User: What is the target, and where does the binder sit?

Reply: It is a bacterial DUF4440 domain-containing protein. The site spans several strands, one side of a helix and nearby loops, mixing aromatic and aliphatic side chains with polar and charged ones. All structures and binding outcomes here are computed, not measured.

User: The target sequence is: MSARDFINAYETALGTQNWASVAPLISEQAIVIFSNGALHAGKDAVRTAYERNFQAIQNETYQISNVRWLSETADSASYVFEFHWSGFIEGQPASGSGRGTTVLAREGNHWRLVGEHLGPKT

The starting minibinder, 74 residues long, is: MTIRYKTLTVRNRDGREYQVLLRITREDSGTFTVLAIVIYGYGLLIRVEYPNIPADDDVPDAELERLAEEAVNQ

Predicted starting complex, target first:
């Protein structure tokens, strides 16, 4: 699996709304900053944050687009992207979008997310 | 008691846009409760409740916009 294959795997895992599908893609040392600026350090904190989103948004689709790779080496990669999700909150249509930066590291034979910072589009 | 929903896009004091899902409840008392669910891109949803709003037939759109703007500046 290349670093570039990570994006499709991550989209697919998030679309399951199931942490068991997402967990293999996340480093134990991961740090994720969500669009509201909340910082989640370590895989346990990241799990809690993602599970809250999965519970809050019904039938979520999460799409990554306009990917621009900043770096790609044998052991490290980083890219910027746009995201868009849609789903339902309290039975009402809801959606959100923004931009992000993701940092990947190769851990053994697996590419894992070590950092992600989500922010607004504007 | 009746419930309706409205979605607004508002800006906070820094000019950042947020989507806000409002749940407007007409209470049996005749007053209204507005729950503002602020959507921060893909992140934590913030819920702000504004109870006991007086209004005749419904909460006016201008008041809903004002409450949504207040919620994003919490």

What does mutating the binder's Val38 to Pro do?

Reply: Predicted binding is greatly reduced. Val38, in the third strand, has no steady target contact, yet the mutant cannot be placed reliably. Proline lacks a backbone NH and may disrupt the strand.

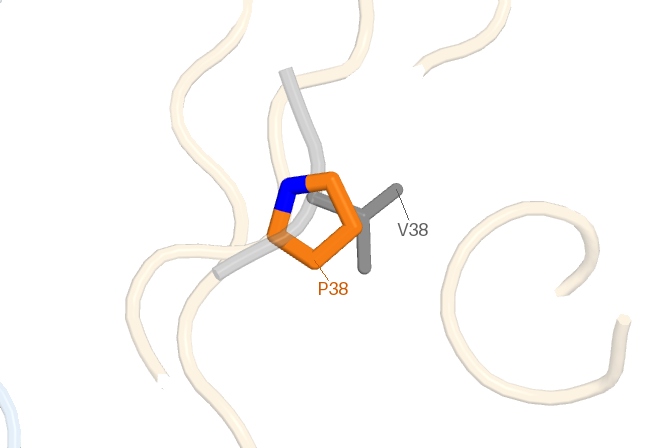
Val38 to Pro is overlaid on the parent pose, old side chain gray and new orange, with no target residue (otherwise blue) near enough to draw. Only one of the repeated predictions is pictured each time, with dashes for its possible hydrogen bonds; the discussion ignores those that don't recur across predictions.

User: What about Tyr5 to Ser with Arg23 to Asn?

Reply: This mutant is expected to be a much weaker binder. In the parent sequence, Tyr5 lies against target Glu90 and Gln92 and hydrogen-bonds to Glu90, while Arg23 forms a salt bridge to the same glutamate. No convincing complex emerges, perhaps because the shorter replacements cannot reach that loop.

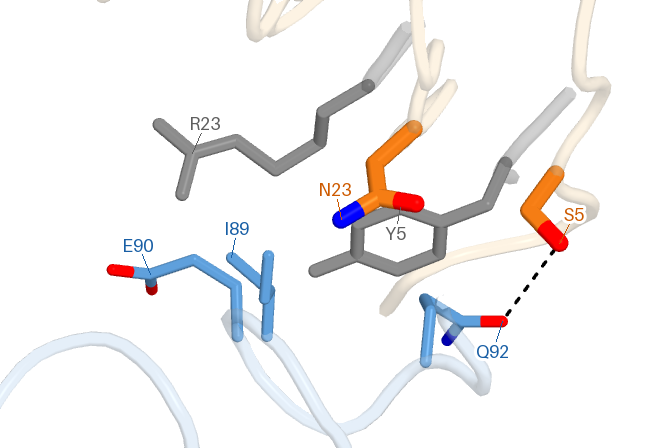
Tyr5 to Ser and Arg23 to Asn are shown with target Ile89, Glu90 and Gln92.

User: And Leu21 to Tyr with Tyr42 to Ile?

Reply: The pair comes out far behind in the prediction. Leu21, in the second strand, touches target Ile89 and Gln92. The loop residue Tyr42 nestles among target Tyr62, Phe83, Trp85 and Leu118 and hydrogen-bonds to Glu60. The mutant's placement is uncertain, and either mutation could be responsible.

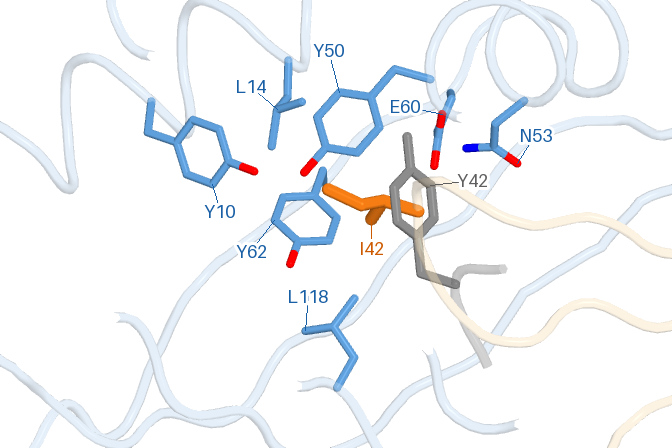
Tyr42 to Ile is shown with target residues including Glu60, Tyr62 and Leu118.

User: How does Thr25 to Arg fare?

Reply: It is computed to be highly unfavorable. Thr25, in the second strand, makes no consistent target contact, and the mutant has no dependable docked position. The contacts do not explain this.

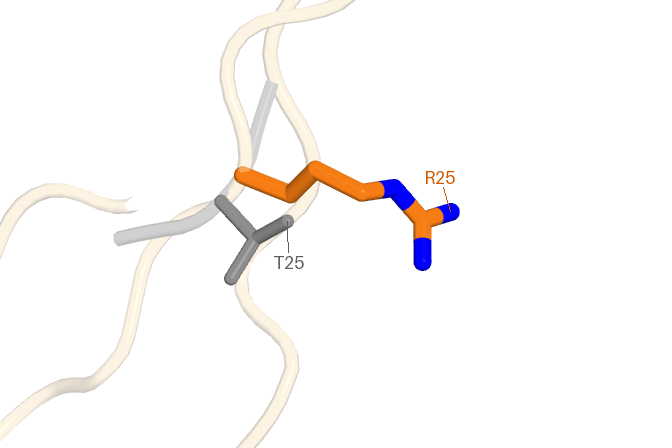
Thr25 to Arg is overlaid on the parent pose, with no target residue close enough to draw.

User: What happens with Leu44 to Pro?

Reply: The modelled interface improves greatly, and this becomes the parent sequence. Leu44 only grazes target Phe34, Asn36 and Asn53, whereas proline rests against Phe34. Binder Tyr42 also gains Phe34, and Tyr40 gains a backbone hydrogen bond with target Ser35, although Ile39 and Tyr42 lose packing against target Trp85 and Asn53, respectively. Proline may settle the loop into a better-fitting shape.

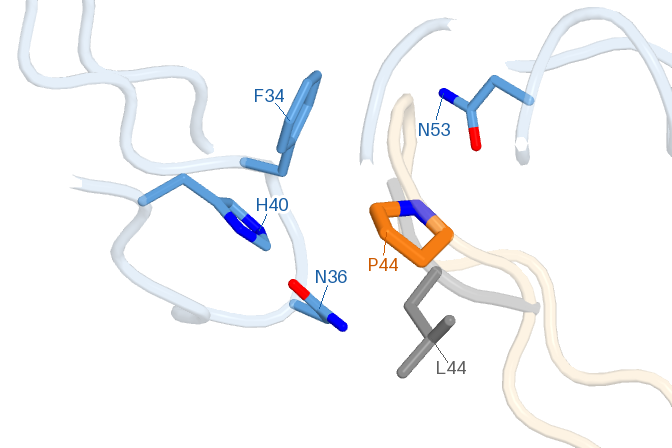
Leu44 to Pro is shown with target Phe34, Asn36, His40 and Asn53.

User: What about Tyr5 to His with Ile39 to Met?

Reply: Predicted binding is reduced. His5 still touches target Gln92 but loses tyrosine's packing and hydrogen bond with Glu90. Met39 meets target Ile89, which isoleucine only brushes, while binder Tyr40 loses its bond to Ser35. The lost hydrogen bonds may outweigh the added packing.

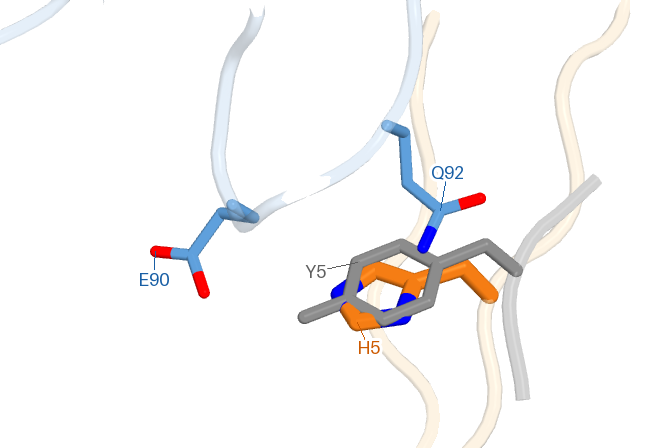
Tyr5 to His is shown beside target Glu90 and Gln92.

User: And Pro44 to Asp with Glu65 to Asp?

Reply: This mutant is expected to be a stronger binder, and both mutations carry forward. Asp44 keeps the contact with target Phe34 and adds a hydrogen bond to His40 and a salt bridge to Arg52. Binder Ile39 regains target Trp85, Tyr40 reaches Pro120, and Tyr42 hydrogen-bonds to Asn53, though Tyr40's bond to Ser35 and Leu45's contact with Ala56 disappear. Binder position 65, in the helix, has no steady target contact either way, so Asp44 is the likelier cause, but it is not tested alone.

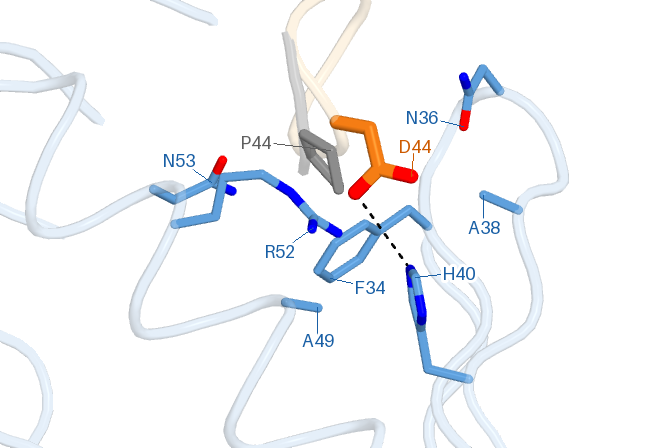
Pro44 to Asp is shown with target residues including Phe34, His40 and Arg52.

User: What does Leu35 to Arg do?

Reply: The modelled interface deteriorates. Leu35, in the third strand, hardly reaches target Glu90. Arginine forms a salt bridge there, but binder Arg23 loses its own, suggesting that they compete. Binder Tyr40 and Tyr42 also lose target Pro120 and Phe34, respectively.

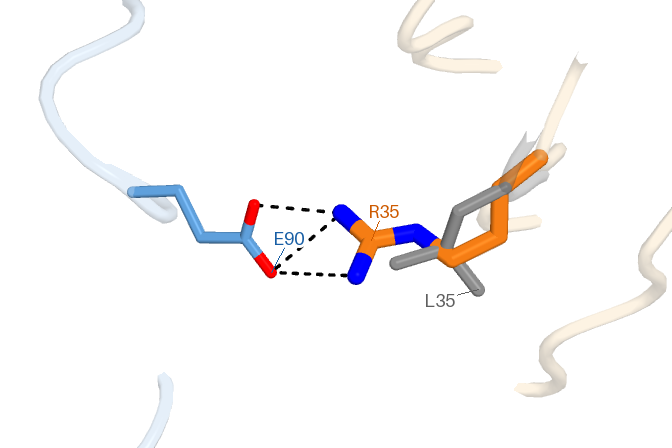
Leu35 to Arg is shown beside target Glu90.

User: How about Asp44 to Tyr?

Reply: It comes out behind in the prediction. Tyrosine leans on target Asn36, giving up aspartate's contacts with Phe34, His40 and Arg52, and binder Gly43 loses its backbone hydrogen bond with target Asn53. Binder Gln19 and Ile37 gain contacts, but the large ring seems to fit this spot less well.

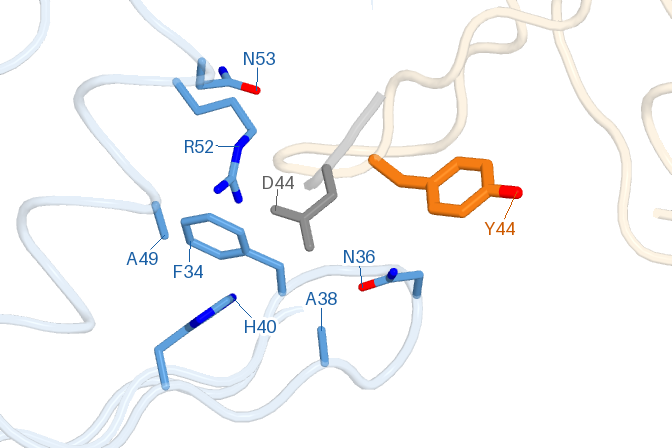
Asp44 to Tyr is shown with target residues including Phe34, Asn36, His40 and Arg52.

User: And Arg23 to Met with Asp44 to Asn?

Reply: Predicted binding is sharply reduced, with no trustworthy arrangement of the complex. Both replacements are neutral, removing the charges that pair with target Glu90 and Arg52. This mutant alone cannot show which loss matters more.

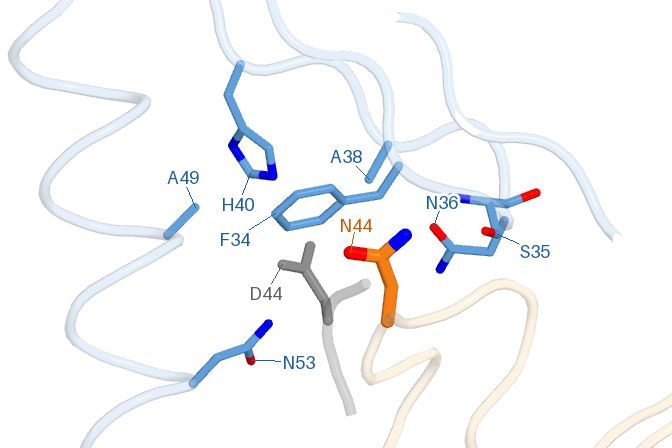
Asp44 to Asn is overlaid on the parent pose near target Phe34, His40, Ala49 and Asn53.

User: What about Gly41 to Leu with Gly43 to His?

Reply: Together they are computed to be very unfavorable. Both loop positions keep their backbone hydrogen bonds, to target Trp85 and Asn53. Leu41 adds contacts with target Ser35, Gly119 and Pro120, and His43 with Phe34 and Asn36. However, binder Tyr40 and Tyr42 lose packing against Pro120 and Asn53, respectively. The loop may need glycine's small size or backbone freedom at one or both positions.

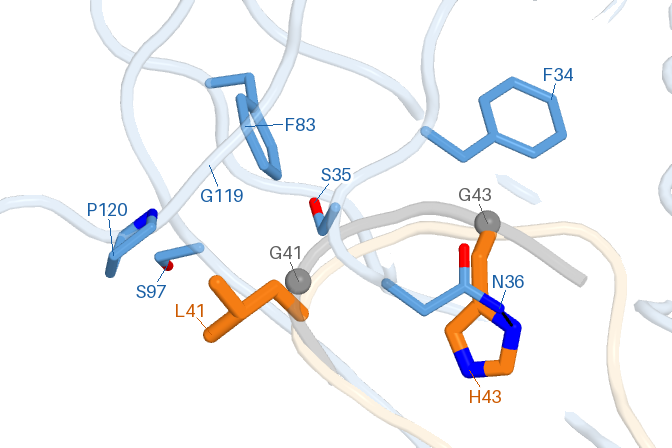
Gly41 to Leu and Gly43 to His are shown with target residues including Phe34, Ser35, Asn36 and Pro120.

User: How does Arg23 to Tyr fare?

Reply: The mutant is expected to be a far weaker binder. Tyrosine cannot replace the salt bridge to target Glu90, and no reliable binding position is found. As a lone mutation, it points to the importance of this arginine.

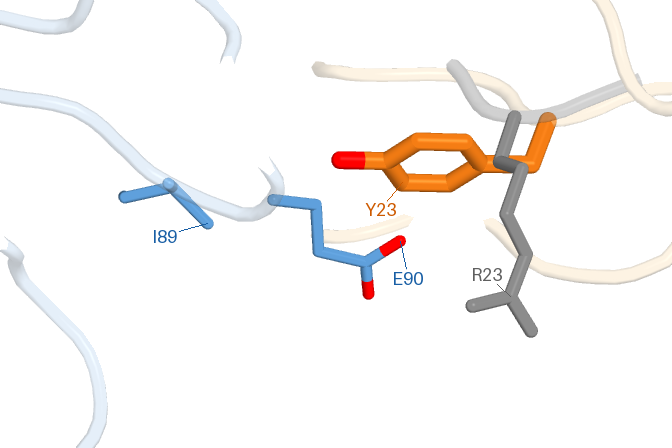
Arg23 to Tyr is overlaid on the parent pose beside target Ile89 and Glu90.

User: And Tyr5 to Trp with Asp44 to Asn?

Reply: Predicted binding is essentially unchanged, so the parent sequence stays. Trp5 still covers target Glu90 and Gln92, without the hydrogen bond. Asn44 loses the His40 bond and the salt bridge, but touches target Phe34 and Arg52 and hydrogen-bonds to Asn53 and the Ala49 backbone. A charge at binder position 44 thus seems dispensable, at least alongside Trp5.

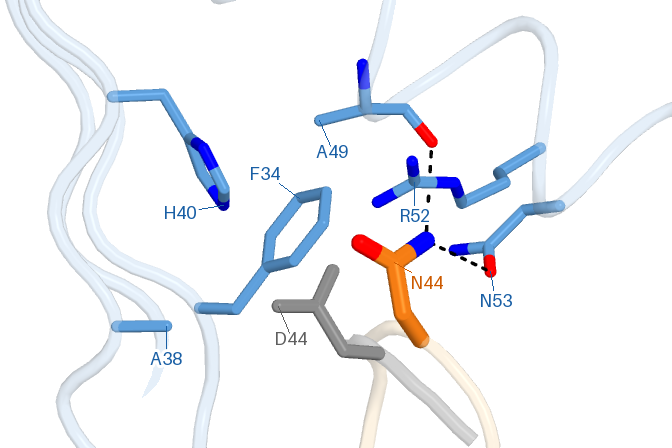
Asp44 to Asn is shown with target residues including Phe34, Ala49, Arg52 and Asn53.

User: What happens with Arg23 to Leu and Ile39 to Leu?

Reply: The modelled interface deteriorates. Leu23 touches target Glu90 but cannot pair with its charge, and binder Tyr5 loses hold of that glutamate too. Leu39 gives up target Trp85 and only skims Ile89, Ala94 and Ser95. Either mutation could contribute.

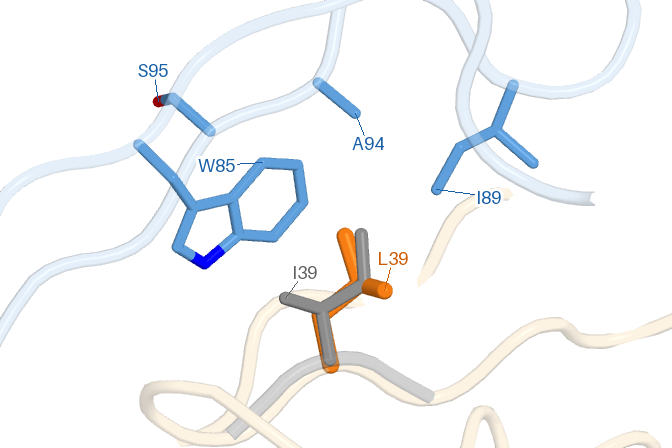
Ile39 to Leu is shown with target Trp85, Ile89, Ala94 and Ser95.

User: What about Leu45 to Gly?

Reply: It falls far behind in the prediction. Leu45 sits against target Ile89, while glycine makes no lasting contact. Binder Tyr40 also loses target Pro120, and Tyr42 loses Phe34 and its hydrogen bond to Asn53. Leucine probably supplies hydrophobic contact and braces the loop.

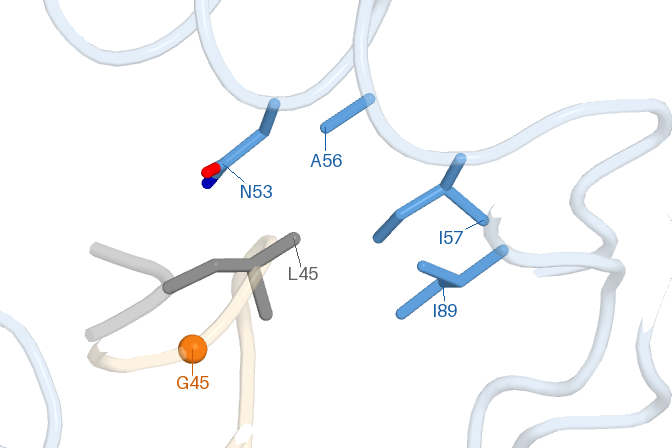
Leu45 to Gly is shown with target Asn53, Ala56, Ile57 and Ile89.

User: And Arg23 to His?

Reply: This is computed to be strongly unfavorable. Histidine, shorter and usually neutral, loses the salt bridge to target Glu90 and finds no steady partner. The hydrogen bonds from binder Tyr5 to Glu90 and from Tyr42 to Asn53 also vanish.

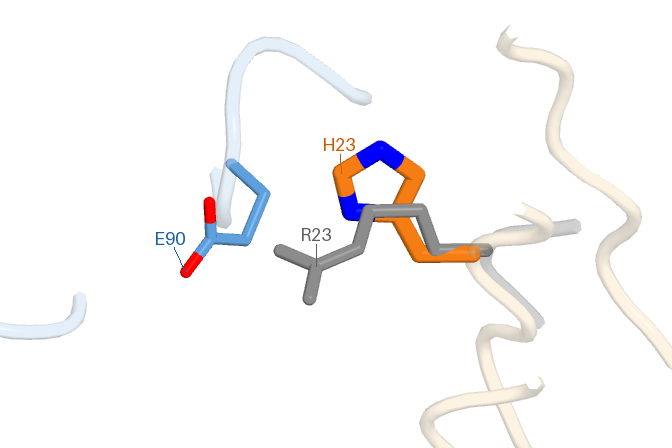
Arg23 to His is shown beside target Glu90.

User: What does Tyr42 to Met do?

Reply: Predicted binding is greatly reduced. Methionine reaches target Leu14 and keeps Tyr62, Phe83 and Leu118, but loses Phe34, Glu60, Trp85 and the hydrogen bonds with Ser35 and Asn53. This pocket appears to prefer an aromatic ring with a polar tip over a flexible hydrophobic chain.

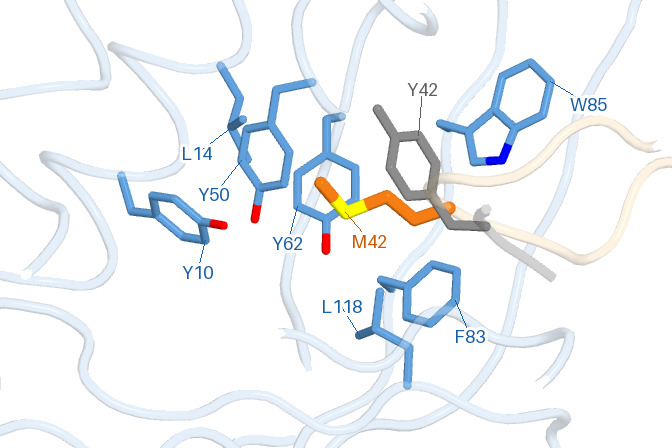
Tyr42 to Met is shown with target residues including Leu14, Tyr62, Phe83, Trp85 and Leu118.

User: Which design is best overall?

Reply: The one that differs from the start by Leu44 to Asp and Glu65 to Asp. It is expected to be a much stronger binder than the starting design, and its interface is modelled with confidence.

Its sequence is: MTIRYKTLTVRNRDGREYQVLLRITREDSGTFTVLAIVIYGYGDLIRVEYPNIPADDDVPDAELDRLAEEAVNQ

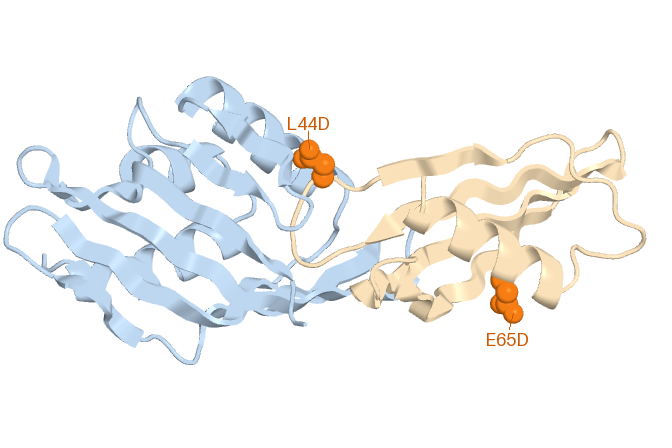
The whole final complex is shown with the target pale blue, the binder pale orange and side chains that differ from the start as orange spheres.

User: What does this target want from a binder?

Reply: The predictions favor two anchors. One is the binder loop from Tyr40 to Leu45, with Tyr42 in the target's aromatic pocket, glycines on either side, and Leu45 against target Ile89. Binder position 44 does best in designs with a compact polar side chain, Asp or possibly Asn, near target Phe34 and Arg52.

The other is the binder's sheet. Arg23 pairs with target Glu90, a large aromatic at position 5 covers Glu90 and Gln92, and hydrophobic Leu21 and Ile39 meet target Ile89 and Trp85, respectively.

The predictions disfavor replacing binder Arg23 or Tyr42, enlarging both loop glycines together, removing the Leu45 side chain, or placing tyrosine at 44. In the strands, they argue against arginine at 25 or 35 and proline at 38, even though the original residues there make little or no contact with the target.